Interviewer: The target is a ubiquitin-like domain-containing protein from the Solanaceae, with this sequence: MNLVIQILTGTLFHIRVAKDTSVADLKKEISNQEKLPENRLILMLDTGNGDSIMLNDDEISLVEYGVKDGSHFYLFFKLPDNNNNNNSNNGDGDGVSFVNPETPVSQGDSVAK

The starting binder is a nanobody: DVQLVESGGGLVQPGGSLRLSCAASGFTFSIDKMGWFRQAPGKEREFIGAILWSINRPFYAVSVKGRFTISRDNSKNTLYLQMNSLRPEDTAVYYCAADDGRNYGVFEFKYWGQGTLVTVSS

Where do they meet?

Designer: Mainly along the target's strands, which present hydrophobic Ile42, Met44, Met54, Phe76 and Phe77 as well as acidic Asp46 and Asp51. Its loops add Leu8, Leu79 and Phe98. The binder uses its CDR2 and CDR3 loops and part of its framework. Numbering is sequential along each chain, with no antibody scheme. All structures, and every judgment that binding rises, falls or holds, are computed rather than measured.

Interviewer: What's the binding outcome of swapping the binder's Leu52 to Val?

Designer: A predicted improvement. In CDR2, leucine rests against the target's Leu8 and Phe76, while the shorter valine keeps only Phe76. The binder resettles and gains contacts elsewhere, including a hydrogen bond from its Arg57 to the target's Gly50 backbone, though its Arg45 leaves target Phe98. The benefit may come from that resettling. This mutant becomes the current lead.

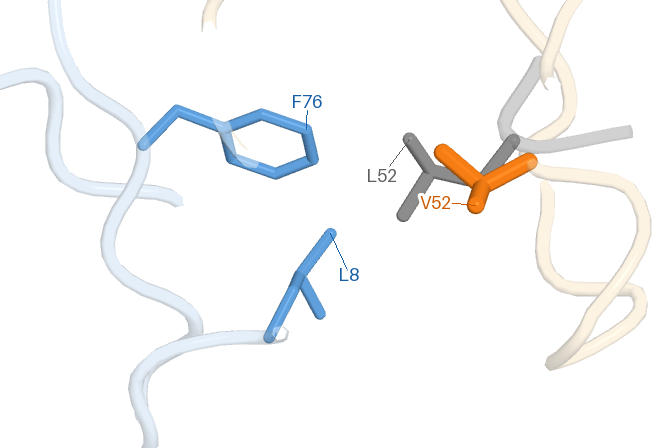
Binder Leu52 to Val, with the old side chain gray, the new one orange, and target Leu8 and Phe76 blue. Dashes in these pictures mark polar contacts in a single prediction; the discussion ignores those that don't recur across predictions.

Interviewer: Does Gly105 to Ala leave the binder's affinity intact?

Designer: No, predicted affinity drops sharply. This CDR3 position keeps its backbone hydrogen bond with the target's Phe77, and the added methyl touches that residue too. However, the binder moves, and its Lys65 loses a salt bridge to target Asp51. That may contribute, but the local contacts don't explain so large a drop.

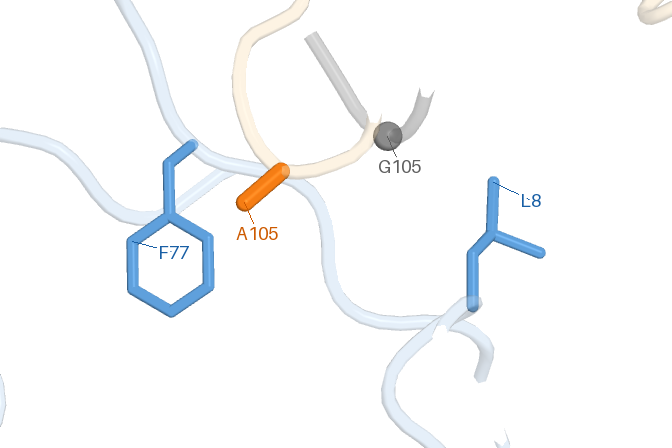
Binder Gly105 to Ala, with target Leu8 and Phe77.

Interviewer: Verdict on Val106 to Gly, next along CDR3?

Designer: Detrimental, by prediction. Valine lies against the target's Leu79, whereas glycine only grazes its Phe76 and Phe77. Removing the side chain gives up a hydrophobic contact and probably loosens the loop. The repositioned binder picks up contacts with target Ile7 and Phe98, apparently too little to compensate.

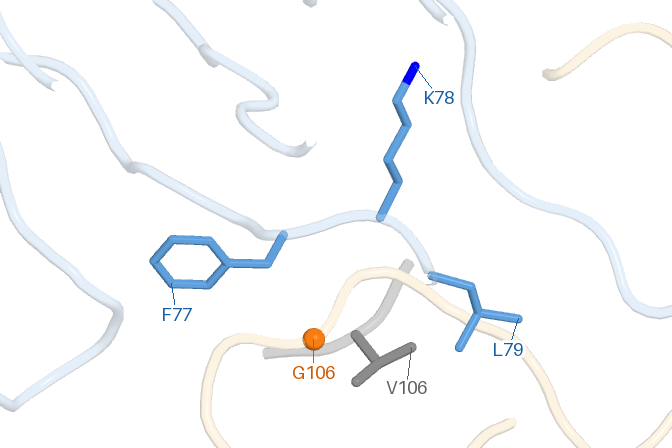
Binder Val106 to Gly, with target Phe77, Lys78 and Leu79.

Interviewer: Claim: the Val106 to Ile mutant binds better than the current lead. Agree or disagree?

Designer: Disagree; it is predicted to bind far worse. Isoleucine is only one carbon larger than the valine that meets target Leu79, yet the mutant has no reliable placement on the target. The fit may be sensitive to shape, but there are no new contacts to confirm it.

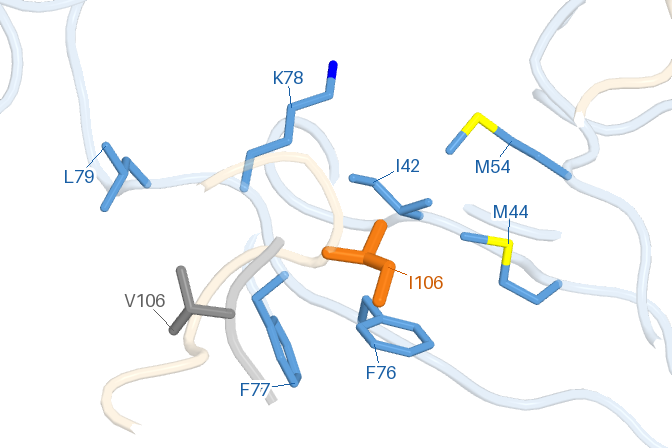
Binder Val106 to Ile, laid onto the earlier design's pose, with target residues including Phe76, Phe77 and Leu79.

Interviewer: Is Phe59 to Tyr in CDR2 a help, a hindrance, or neither?

Designer: A large predicted hindrance. Phenylalanine nestles among the target's Met44, Ser52, Tyr74 and Phe76. With tyrosine, no trustworthy bound arrangement emerges. Perhaps a hydroxyl at the ring's tip finds neither room nor a hydrogen-bond partner there.

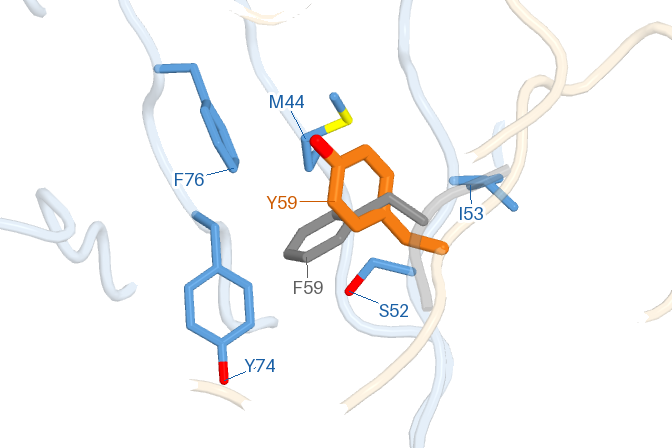
Binder Phe59 to Tyr, laid onto the earlier design's pose, with target Met44, Ser52, Tyr74 and Phe76.

Interviewer: Can you tell me whether Tyr104 to Pro in CDR3 improves or worsens binding?

Designer: It improves predicted binding. Tyrosine leans on the target's Leu8 and Thr9, while proline only brushes its Leu8 and Phe76 as the binder shifts, so direct contact doesn't explain the gain. Proline restricts the backbone and may hold the loop in a useful shape. The current lead now carries Val52 and Pro104.

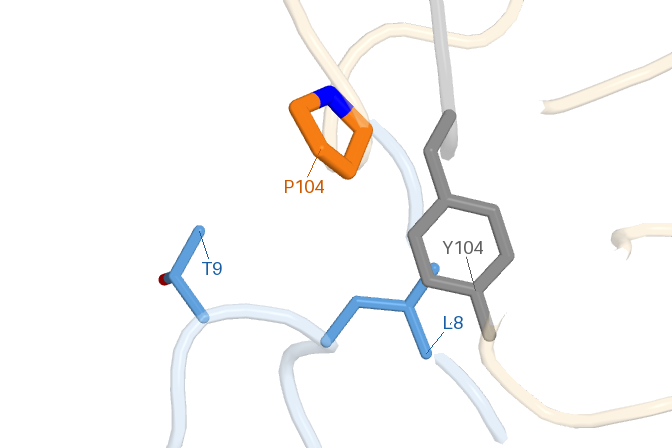
Binder Tyr104 to Pro, with target Leu8 and Thr9.

Interviewer: What's the outcome of Arg57 to Phe in CDR2?

Designer: A large reduction in computed binding. Arginine forms a salt bridge with the target's Asp46 and hydrogen bonds to its Tyr74 and the backbone of its Gly50 and Asp51. Phenylalanine covers much the same patch but makes none of those bonds. This suggests the patch needs charge and hydrogen-bond donors as well as bulk.

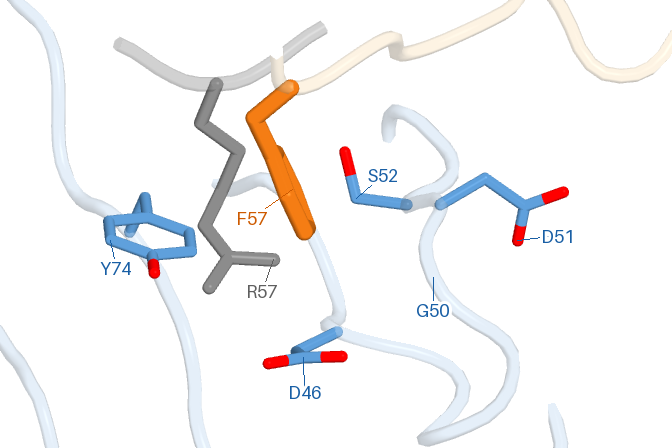
Binder Arg57 to Phe, with target Asp46, Gly50, Asp51 and Tyr74.

Interviewer: Does the binder's affinity survive Val106 to Phe intact?

Designer: No, modelled affinity drops. Where valine meets target Leu79, the ring goes to target Ile42, Met44 and Phe76. The binder's Phe107 loses its hold on that methionine and phenylalanine, and position 106 takes over Gly105's backbone bond with target Phe77. The new ring seems to compete with its neighbour and pull CDR3 out of register.

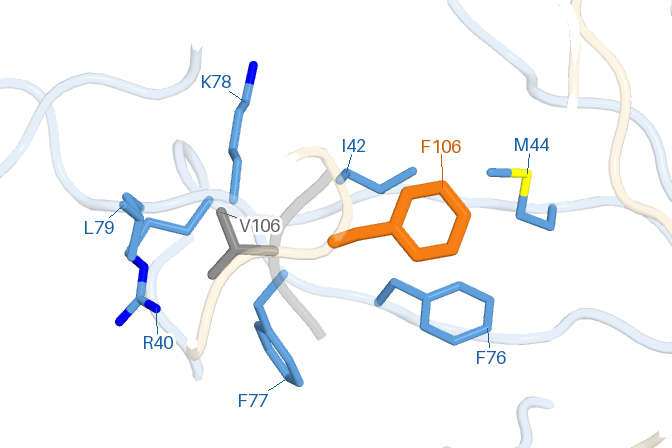
Binder Val106 to Phe, with target residues including Ile42, Met44, Phe76 and Leu79.

Interviewer: Verdict on the binder's Phe59 to Asn?

Designer: Neutral, as predicted binding goes. Asparagine gives up the ring's contacts with target Tyr74 and Phe76, but still touches target Met44 and hydrogen bonds to target Ser52. The binder's Ile55 also reaches target Phe76. These gains plausibly offset the losses. The current lead keeps Phe59.

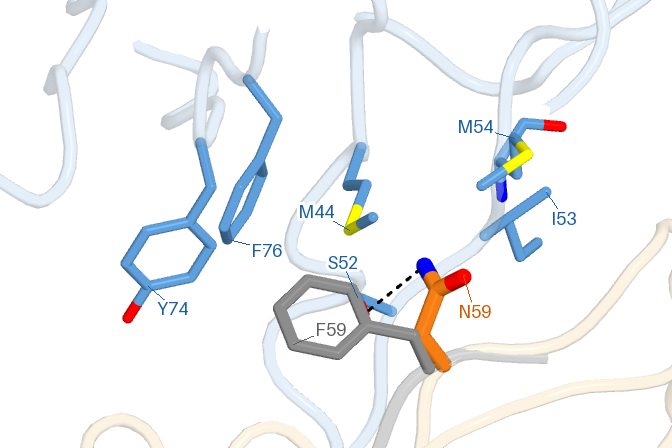
Binder Phe59 to Asn, with target Met44, Ser52, Tyr74 and Phe76.

Interviewer: Claim: Phe59 to Glu makes a better binder than the current lead. Agree or disagree?

Designer: Disagree; it is expected to bind far worse. The mutant can't be placed with confidence, so the reason is an inference: burying a negative charge in the ring's largely hydrophobic site, near target Met44 and Phe76, would probably be costly.

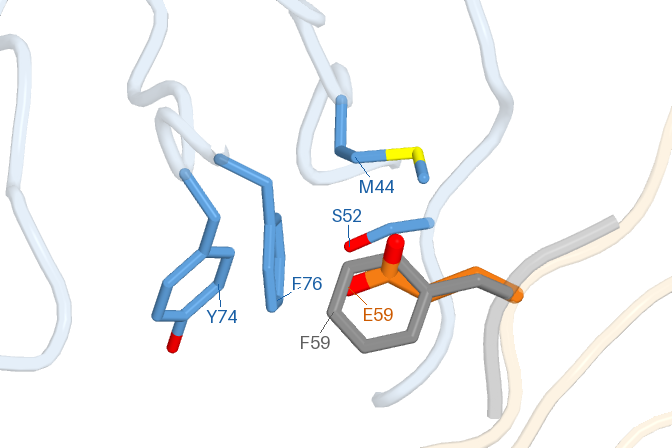
Binder Phe59 to Glu, laid onto the earlier design's pose, with target Met44, Ser52, Tyr74 and Phe76.

Interviewer: Your verdict on Phe107 to Thr in CDR3: help, hindrance, or neither?

Designer: A severe hindrance in the prediction. Phenylalanine spans the target's Ile42, Met44, Met54, Phe76 and Val96, while its backbone pairs with target Phe77. The threonine mutant yields no dependable complex. A small polar side chain probably can't cover that broad hydrophobic surface.

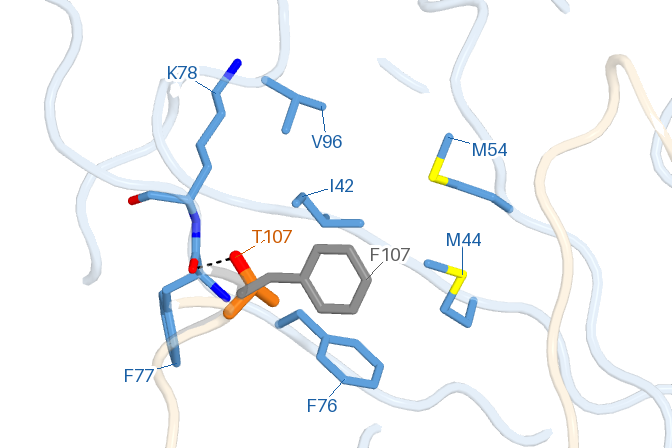
Binder Phe107 to Thr, with target Ile42, Met44, Met54, Phe76 and Val96.

Interviewer: Does Pro58 to Arg in CDR2 improve or worsen binding?

Designer: It is predicted to improve it. Proline sits against target Asp51 and shares a backbone hydrogen bond with target Ser52. Arginine keeps that bond, makes a salt bridge with Asp51, and hydrogen bonds to the target's Asn49 backbone. It also has the backbone NH that proline lacks, and a new backbone bond forms with target Gly50. Charge and backbone pairing may both help. Arg58 joins Val52 and Pro104 in the current lead.

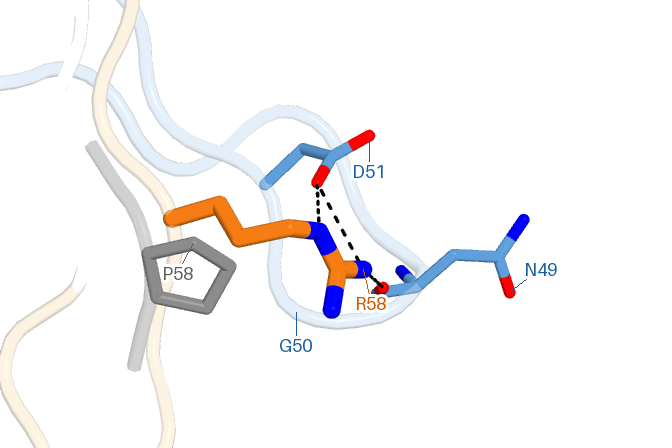
Binder Pro58 to Arg, with target Asn49, Gly50 and Asp51.

Interviewer: What's the binding outcome of Gly105 to Lys in CDR3?

Designer: No meaningful predicted shift. Lysine preserves the backbone bond with target Phe77 and lays its side chain along the target's Ile7, Thr9 and Phe77. Since something this long is tolerated, simple crowding can't explain the alanine result. Glycine stays.

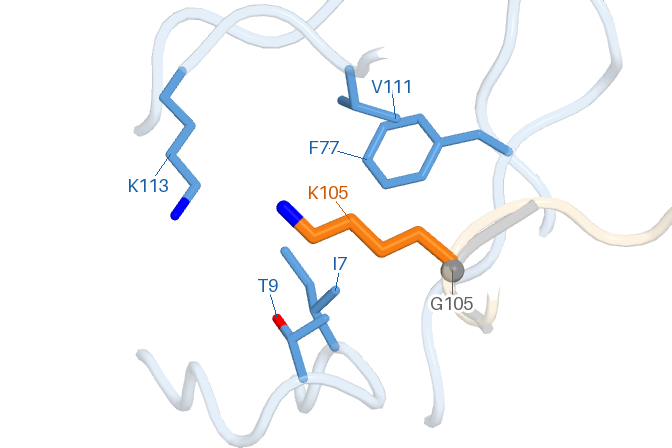
Binder Gly105 to Lys, with target residues including Ile7, Thr9 and Phe77.

Interviewer: Does Gly105 to Ser leave the binder's affinity intact?

Designer: No, computed affinity falls steeply. Serine hardly reaches target Phe77 and loses glycine's backbone bond to it. As the binder moves, its Phe107 loses the same kind of bond, and its Arg57 lets go of the target's Asp51 backbone. Disrupted backbone pairing is a likely cause, though why serine disrupts it is unclear.

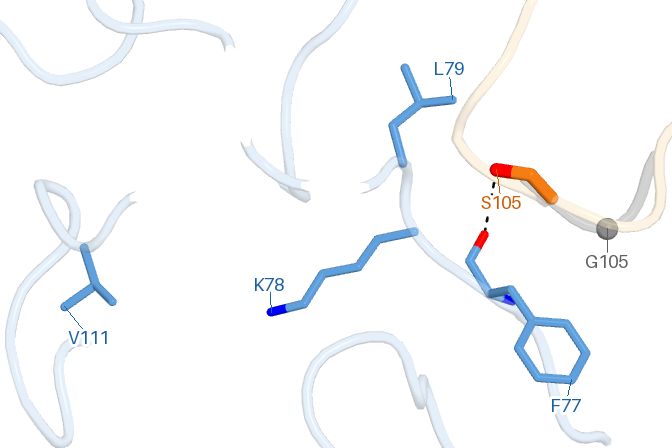
Binder Gly105 to Ser, with target Phe77, Lys78 and Leu79.

Interviewer: Verdict on Glu108 to Asp in CDR3?

Designer: Neutral in the prediction. Both acids touch the target's Leu79, even though the binder's placement changes. Glutamate's extra length seems unimportant, and the swap isn't carried forward.

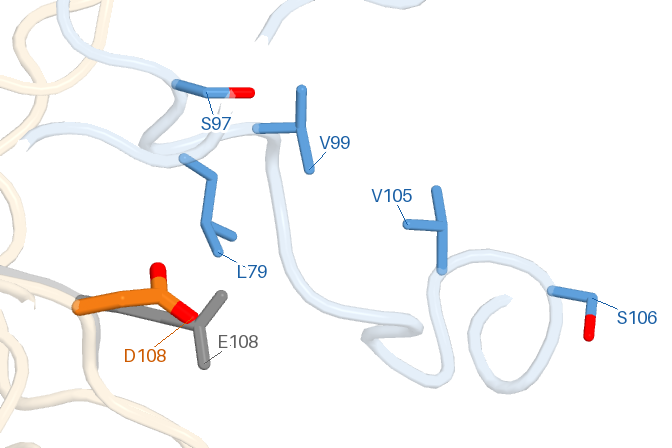
Binder Glu108 to Asp, with target residues including Leu79, Ser97 and Val99.

Interviewer: Claim: the Arg102 to Ser mutant outbinds the current lead. Agree or disagree?

Designer: Disagree; predicted binding is about equal. Neither residue at this CDR3 position has a lasting contact with the target. The binder shifts and its Arg57 loses the bond to the target's Asp51 backbone, at no evident cost. Arg102 stays.

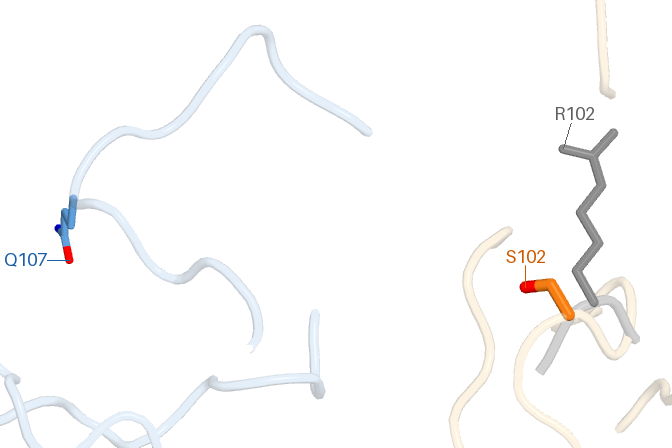
Binder Arg102 to Ser, with target Gln107.

Interviewer: Is Asn103 to Asp in CDR3 a help, a hindrance, or neither?

Designer: Neither, really, as modelled. The binder resettles, but neither side chain consistently engages the target, so the added charge probably stays in water. The current lead is unchanged.

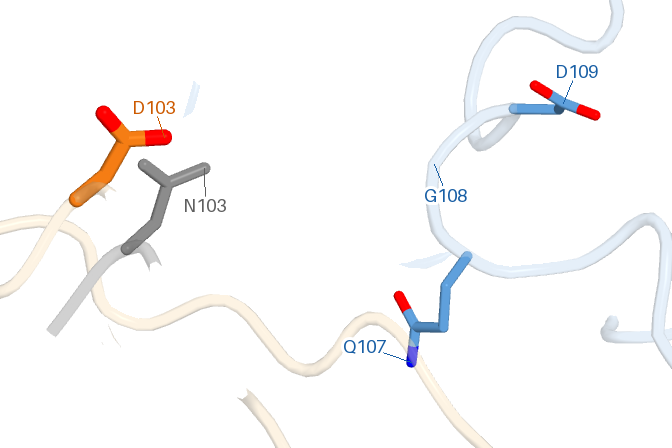
Binder Asn103 to Asp, with target Gln107, Gly108 and Asp109.

Interviewer: Can you tell me whether the binder's Arg102 to Met improves or worsens binding?

Designer: Neither; the prediction looks neutral. Like arginine and serine, methionine finds no stable partner on the target, which suggests the positive charge here contributes little. The swap isn't kept.

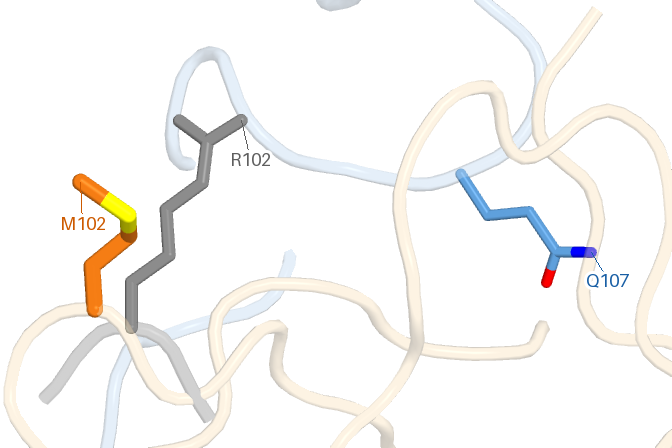
Binder Arg102 to Met, with target Gln107.

Interviewer: Which design comes out best overall?

Designer: The one combining Leu52 to Val, Pro58 to Arg and Tyr104 to Pro. It is predicted to bind far better than the start, with a confidently modelled interface. Its sequence is: DVQLVESGGGLVQPGGSLRLSCAASGFTFSIDKMGWFRQAPGKEREFIGAIVWSINRRFYAVSVKGRFTISRDNSKNTLYLQMNSLRPEDTAVYYCAADDGRNPGVFEFKYWGQGTLVTVSS

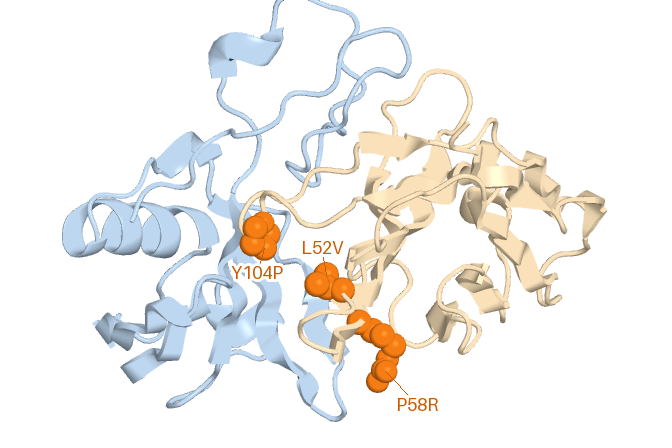
The whole final complex, with the target pale blue, the binder pale orange, and side chains that differ from the start as orange spheres.

Interviewer: So what does this target want from a binder?

Designer: The predictions favor hydrophobic cover for its strands, held in place by backbone pairing. In CDR3, that means a large aromatic at 107, with Gly105 and Phe107 bonded to the target's Phe77 backbone. In CDR2, they favor arginines at 57 and 58, facing target Asp46 and Asp51, and phenylalanine at 59, where asparagine is also tolerated. The framework's Tyr60 extends the backbone pairing and its Trp112 meets target Phe98, though no swap tests them.

More side-chain contact isn't always favored: the binder's Val52 and Pro104 touch less than the residues they replace, yet fare better. Its positions 102, 103 and 108 accept the swaps tried, while at 106 valine beats glycine, isoleucine and phenylalanine. Above all, the predictions argue against trading the binder's Arg57 for a nonpolar ring or its Phe107 for a small polar residue, and against tyrosine or glutamate at 59, alanine or serine at 105, and isoleucine at 106.